Interviewer: What is the target, and where does the binder sit?

Designer: The target is an EthD protein from Micrococcales. The binder, a nanobody, is modelled against a site made of helices, strands and a long loop rich in alanine, valine and proline.

Interviewer: The target sequence is: MDHASTGLLIVTTTPAPGVSEPDFHRWYDEVHVPELRQRVPGIESVERYRGSDAEHPTRFVAVYRISRPANDVLADMRTPGVPGAAAFVDVAAHPPVIAGFDAIG

The starting nanobody is: QVQLVETGGGLVQAGGSLRLSCVASGGTSDLFIMGWFRQAPGKERDFVAGIEWRDGITYYQDSVKGRFTISRDNAKNTVYLQMNSLKPEDTAVYYCKAVLDLGFLGLRFETVWGRGTLVTVSS

The predicted pose of the binder on its target:
Amino acid sequence: MDHASTGLLIVTTTPAPGVSEPDFHRWYDEVHVPELRQRVPGIESVERYRGSDAEHPTRFVAVYRISRPANDVLADMRTPGVPGAAAFVDVAAHPPVIAGFDAIG
Amino acid sequence: QVQLVETGGGLVQAGGSLRLSCVASGGTSDLFIMGWFRQAPGKERDFVAGIEWRDGITYYQDSVKGRFTISRDNAKNTVYLQMNSLKPEDTAVYYCKAVLDLGFLGLRFETVWGRGTLVTVSS
């Protein structure tokens, strides 16, 4: 696969109980994303979005543009994460959901 | 593949107690969190309590704090929910949930559900 951007990863998260939105976003943008891009080849960019569903007011999405097959990128994420990452993300009640997509054509 | 089996549900009078158990079997080396959700008729499945498998850190929904206690026995791959001071509004099917760490770096987790055990609290 030789394309500059060949797919997406979409990650839905909820901040951990007691974590403010500014602290969650600071951690995500300044710690989590840089660590992920440094350790996982083929992550070209990320855009982040707030969920619009009033019944899930603290649900956020990261959309990563990737330059390798989605399953290969997902496989590289099997390395242990940065210590303390669970301090910022709700894993118990609203665990993150990740999905990979390959470009059509 | 992880399978979850709940036991301990039943009928109890308001003010009473029940203890739920959930045994995990199969490929359990990736267990990160185990916990309990409940679903009353016509409602969405709601979080009740969770426990981090390695560190024992617990989480509770506000409506059950002080009445419910989650604990685990790692040697038996079992999580428990002790439910005290039960109220009619606690009536629900209680589901065990396991969250598996498939790649913490990318926040990659898998959720596995049990089949549920019915708890009925009569007034």
């Amino acid at each position: 696969m030789d394309h500059a951007s060949t797919g997406l990863l979409i990650v839905t998260t909820t901040p951990a109980p007691g974590v403010s939105e500014p602290d969650f976003h600071r951690w995500y943008d300044e710690v989590h994303v840089p660590e992920l891009r440094q350790r996982v080849p083929g992550i070209e960019s990320v855009e982040r979005y707030r969920g619009s569903d009033a019944e899930h007011p603290t649900r956020f999405v990261a959309v990563y543009r990737i330059s390798r097959p989605a399953n290969d990128v997902l496989a590289d994420m099997r390395t242990p994460g940065v210590p303390g990452a669970a301090a910022f993300v709700d894993v118990a009640a609203h665990p993150p959901v990740i999905a990979g997509f390959d470009a059509i054509g | 593949q992880v399978q979850l089996v709940e036991t301990g549900g039943g009928l109890v009078q308001a003010g009473g107690s029940l203890r739920l158990s959930c045994v995990a079997s199969g490929g359990t080396s990736d267990l990160f969190i185990m916990g309990w959700f409940r679903q009353a008729p016509g409602k969405e499945r709601d979080f009740v309590a969770g426990i981090e498998w390695r560190d024992g850190i617990t989480y509770y929904q506000d409506s059950v704090k002080g009445r419910f206690t989650i604990s685990r026995d790692n040697a038996k791959n079992t999580v428990y929910l002790q439910m005290n001071s039960l109220k009619p509004e606690d009536t629900a099917v209680y589901y065990c949930k396991a969250v598996l760490d498939l790649g913490f770096l990318g926040l990659r987790f898998e959720t596995v559900w049990g089949r549920g055990t019915l708890v009925t609290v009569s007034s």

Numbering runs sequentially along each chain, with no antibody scheme. How are edits judged?

Designer: Both the structures and the outcomes are computed, from models assessed where the two proteins meet, and nothing is measured. Each design is compared with the best so far, the reference.

Interviewer: What does Phe104 to Tyr do in the binder's CDR3 loop?

Designer: It reduces predicted binding. Phenylalanine rests against the target's Gly81, Ala85 and Ala86, which may not suit an added hydroxyl, but the tyrosine design cannot be placed reliably.

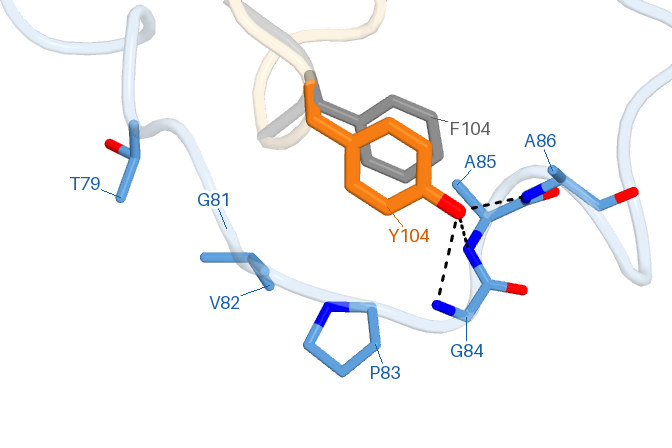
Phe104 to Tyr, with the old side chain gray, the new one orange and target residues, including Gly81, Ala85 and Ala86, blue. In every panel, a dashed line is a polar contact in that particular model; the description keeps to bonds found in a majority of the models.

Interviewer: And next door, Leu105 to Phe?

Designer: The modelled interaction gets much weaker. Leucine fits against the target's helical Glu35, Leu36 and Arg39. A rigid ring may be too bulky there, though its position is uncertain.

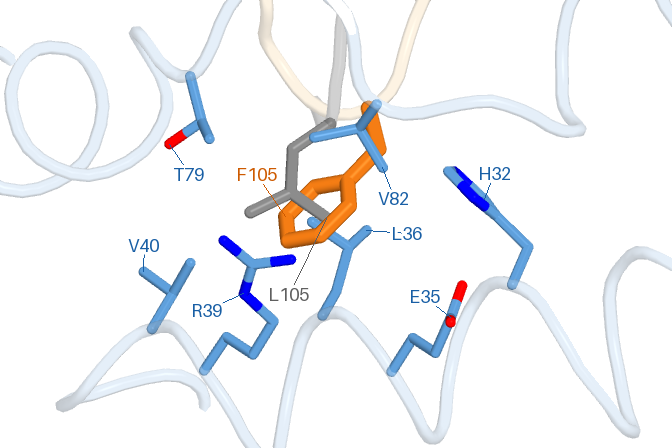
Leu105 to Phe, with target Glu35, Leu36 and Arg39.

Interviewer: What about Gly103 to Trp, also in CDR3?

Designer: Predicted binding falls sharply. Glycine only grazes the target's Met77 and Arg78, and no dependable arrangement emerges with tryptophan. The loop may need glycine's small size or backbone freedom.

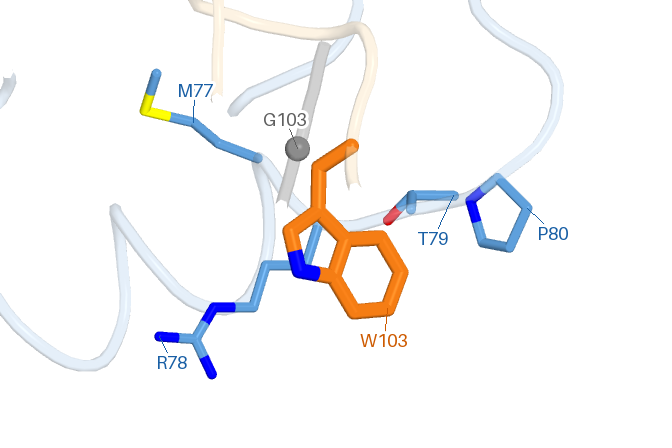
Gly103 to Trp, with target Met77 through Pro80.

Interviewer: And the nearby Gly106 to Val?

Designer: That weakens the modelled interaction. Glycine lightly brushes the target's Leu36, Met77 and Ile98. Those neighbours are hydrophobic, but there may be no room for valine; the new model is too uncertain to tell.

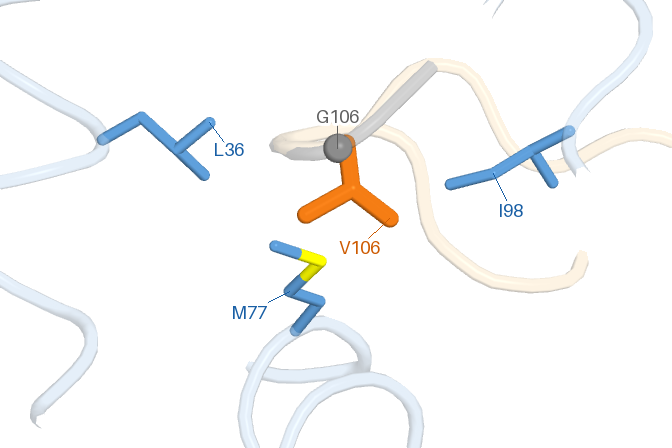
Gly106 to Val, with target Leu36, Met77 and Ile98.

Interviewer: What happens with Val99 to Leu, earlier in CDR3?

Designer: Predicted binding improves, and this design becomes the reference. Valine touches the target's Val91 and Pro95, while the longer leucine keeps only Pro95. Binder Ile33 also loses target Ala92, and binder Phe109 loses target Val91, so the contacts don't explain the gain.

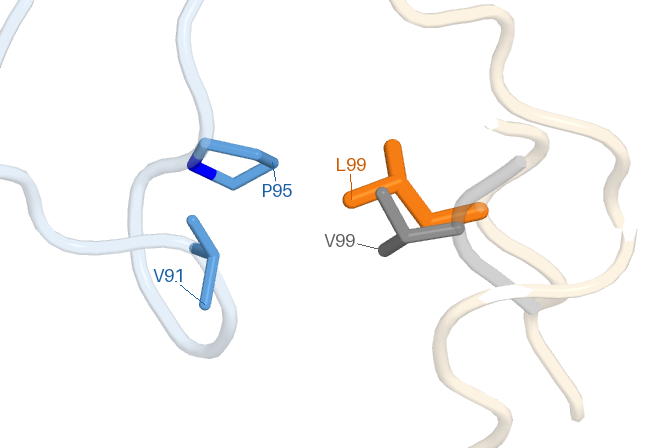
Val99 to Leu, with target Val91 and Pro95.

Interviewer: With Leu99 in place, what does Arg108 to Ile do in CDR3?

Designer: Predicted binding is reduced. Arginine lies against the target's Leu74 and Ile98, near the similarly charged Arg78. Isoleucine removes that charge pairing and touches Met77, Arg78 and Ile98, but gives up Leu74, while binder Phe104 loses target Ala86. Those losses may outweigh any relief from repulsion.

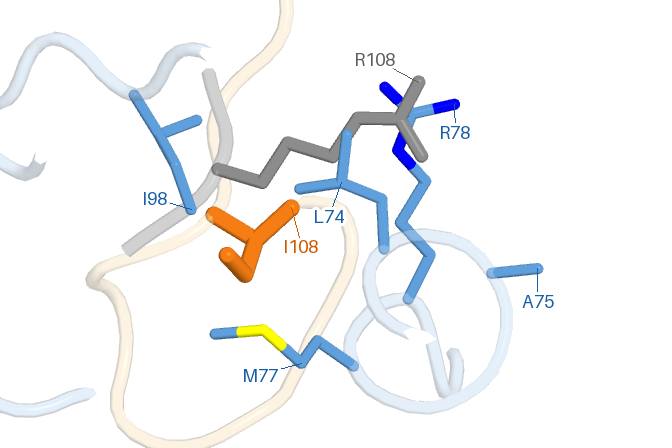
Arg108 to Ile, with target Leu74, Met77, Arg78 and Ile98.

Interviewer: And Tyr59 to Phe, in CDR2?

Designer: The modelled interaction gets weaker. Either ring meets the target's Ala92. Elsewhere, binder Leu99 gains target Val91 and binder Phe104 loses target Ala86. None of this clearly shows why the hydroxyl matters.

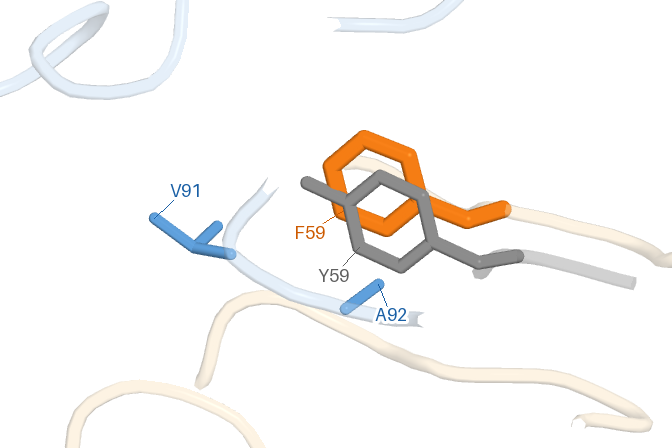
Tyr59 to Phe, with target Val91 and Ala92.

Interviewer: Back in CDR3, how does Arg108 to Leu fare?

Designer: It lowers predicted binding. Like isoleucine, leucine trades the target's Leu74 for Met77 and Arg78, keeping Ile98. Binder Ile33 regains target Ala92, but binder Phe104 loses target Ala85 and Ala86. Both replacements suggest that arginine's long reach is useful.

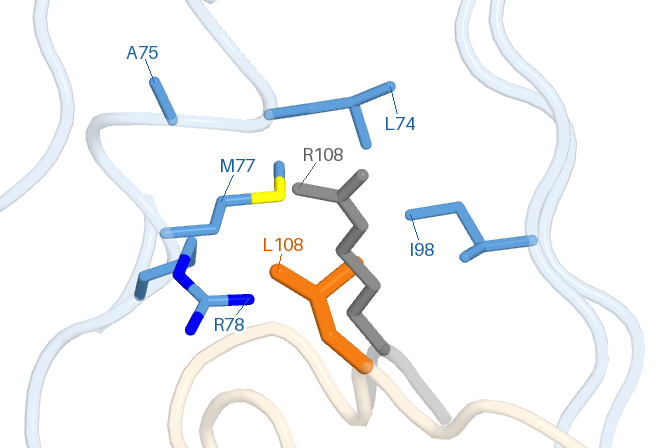
Arg108 to Leu, with target Leu74, Met77, Arg78 and Ile98.

Interviewer: What about Leu102 to Tyr in the same loop?

Designer: Predicted binding drops. The leucine's backbone forms a hydrogen bond with the target's Arg78, whereas tyrosine hardly reaches that residue. The larger side chain may shift the backbone out of position.

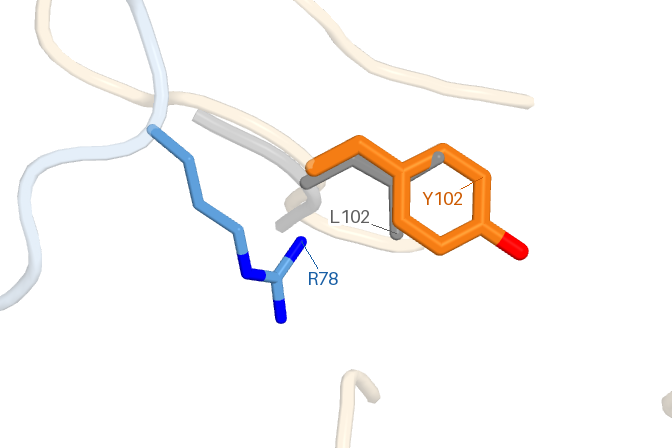
Leu102 to Tyr, with target Arg78.

Interviewer: And Leu107 to Asn, further along CDR3?

Designer: The modelled interaction becomes far weaker. Leucine nestles among the target's His32, Val89 and Pro96, and the asparagine design has no trustworthy placement. A polar amide probably suits this largely nonpolar patch poorly.

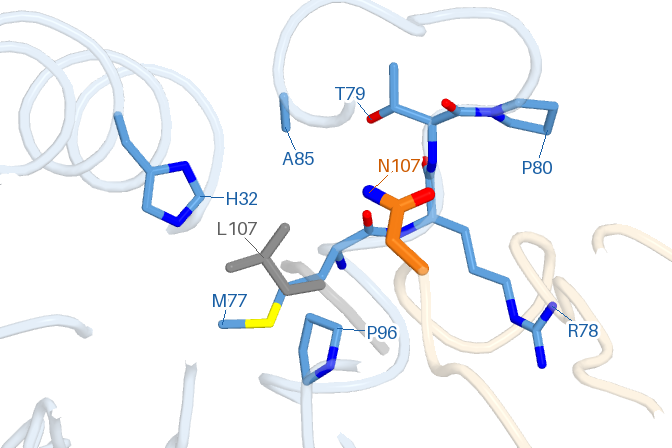
Leu107 to Asn, laid onto the earlier design's pose, with target His32, Met77 and Pro96.

Interviewer: In CDR1, what does Phe32 to Tyr do?

Designer: Predicted binding is essentially unchanged, so the reference keeps phenylalanine. Both rings lean on the target's Val91, and the hydroxyl seems to add little.

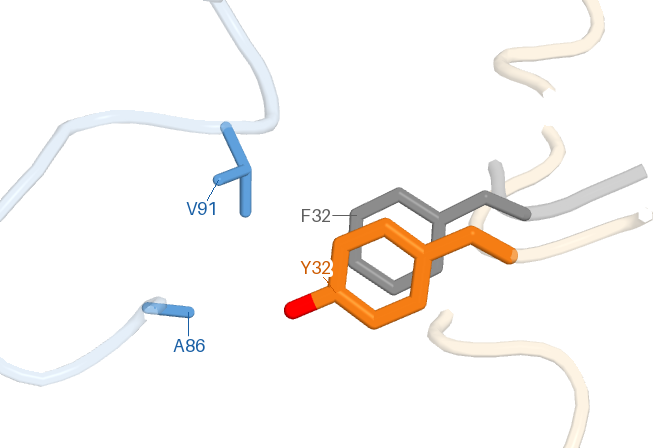
Phe32 to Tyr, with target Ala86 and Val91.

Interviewer: How about Leu99 to Asn in CDR3?

Designer: Predicted binding is greatly reduced. Asparagine keeps the contact with target Pro95 and adds a hydrogen bond to the backbone of target Val91, while binder Ile33 regains target Ala92. Stripping water from the amide may cost more than that bond repays, a penalty valine and leucine avoid.

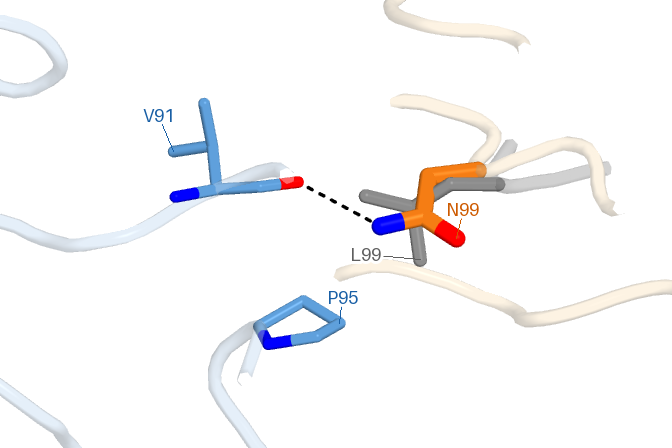
Leu99 to Asn, with target Val91 and Pro95.

Interviewer: And the binder's Leu107 to Val?

Designer: That greatly weakens the modelled interaction. Valine is hydrophobic but shorter, and may not span the target's His32, Val89 and Pro96 as leucine does. Its own contacts can't be assigned with confidence.

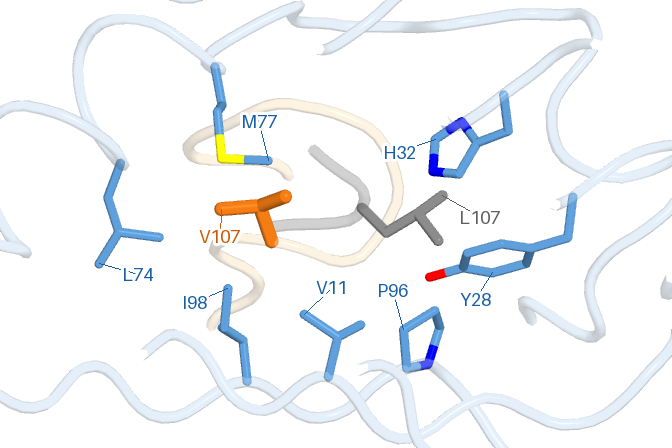
Leu107 to Val, with target Val11, His32 and Pro96.

Interviewer: What does the binder's Leu102 to Asp do?

Designer: Predicted binding declines steeply. Aspartate might seem a partner for the target's positive Arg78, yet the backbone hydrogen bond disappears and no lasting contact replaces it. Binder Phe104 gains a backbone hydrogen bond to target Thr79 but loses Ala85 and Ala86. As with tyrosine, the loop may be shifting.

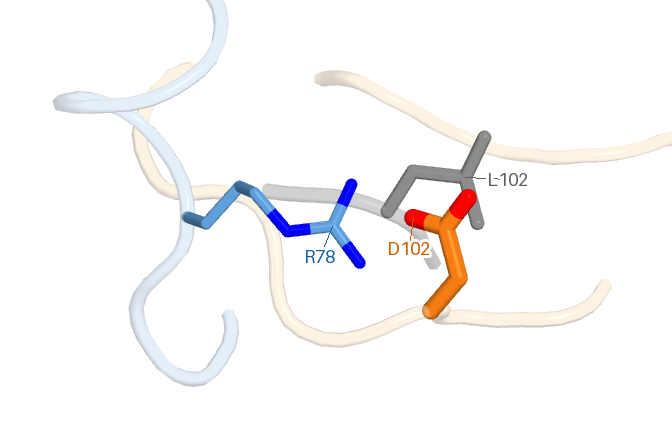
Leu102 to Asp, with target Arg78.

Interviewer: And Leu107 to Thr in the binder?

Designer: The modelled interaction is much weaker, and the pose is unresolved. Threonine is both shorter and more polar than the leucine that meets target His32, Val89 and Pro96. Together with asparagine and valine, it suggests that this position needs both reach and hydrophobicity.

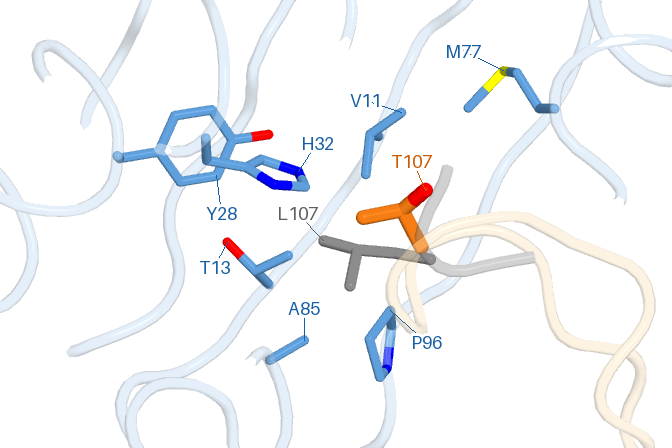
Leu107 to Thr, with target Val11, His32 and Pro96.

Interviewer: What about Ile33 to Val in CDR1?

Designer: The modelled interaction gets stronger, making this design the reference. Valine keeps isoleucine's contact with the target's Val91. Binder Leu99 now touches Val91 too, and binder Leu105 gains target Val40. Trimming one carbon may let the surfaces settle together.

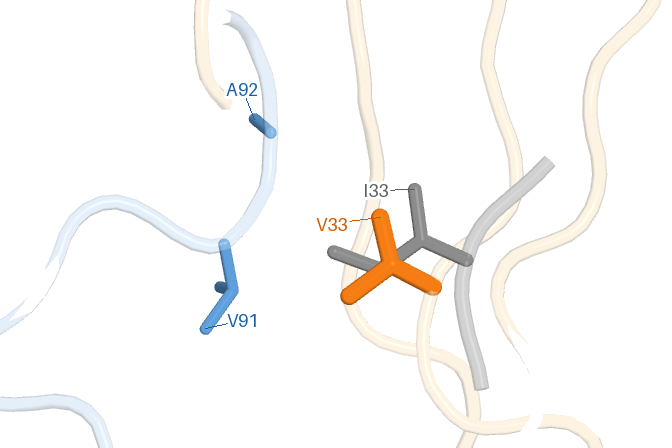
Ile33 to Val, with target Val91 and Ala92.

Interviewer: Which design is best overall?

Designer: The one combining Val99 to Leu and Ile33 to Val. Its predicted binding is greatly improved over the start, with moderate confidence in the modelled interface.

Its sequence is: QVQLVETGGGLVQAGGSLRLSCVASGGTSDLFVMGWFRQAPGKERDFVAGIEWRDGITYYQDSVKGRFTISRDNAKNTVYLQMNSLKPEDTAVYYCKALLDLGFLGLRFETVWGRGTLVTVSS

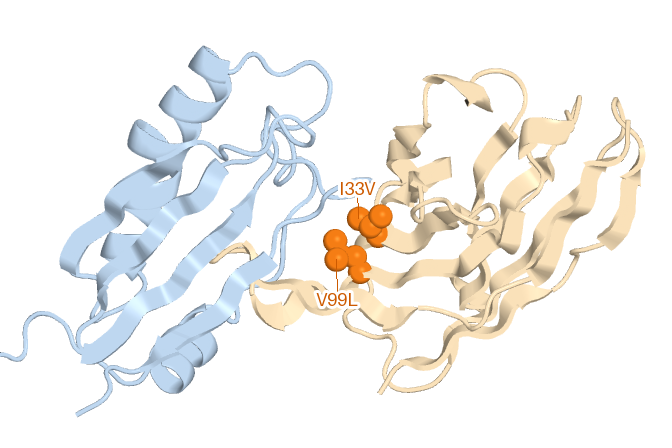
The whole final complex, with the target pale blue, the binder pale orange and the changed side chains, Val33 and Leu99, as orange spheres.

Interviewer: So what does this target want from a binder?

Designer: The predictions favor a mostly hydrophobic CDR3 of closely matched shape. Phe104 lies on the target's Gly81, Ala85 and Ala86, Leu105 on its Glu35, Leu36, Arg39 and Val40, and Leu107 on its Val11, His32, Val89 and Pro96. The long Arg108 reaches target Leu74 and Ile98.

Around the target's Val91, they favor leucine at binder position 99, the compact valine at 33 and either phenylalanine or tyrosine at 32. The binder's aromatic Phe37, Phe47 and Tyr59 cover the target's Ala92 and Ala93.

They also favor keeping the binder's Leu102, Gly103, Gly106 and the hydroxyl of Tyr59. They argue against tyrosine at 104, phenylalanine at 105, shorter or polar side chains at 107, branched hydrophobic ones at 108 and asparagine at 99, even though it offers a new hydrogen bond.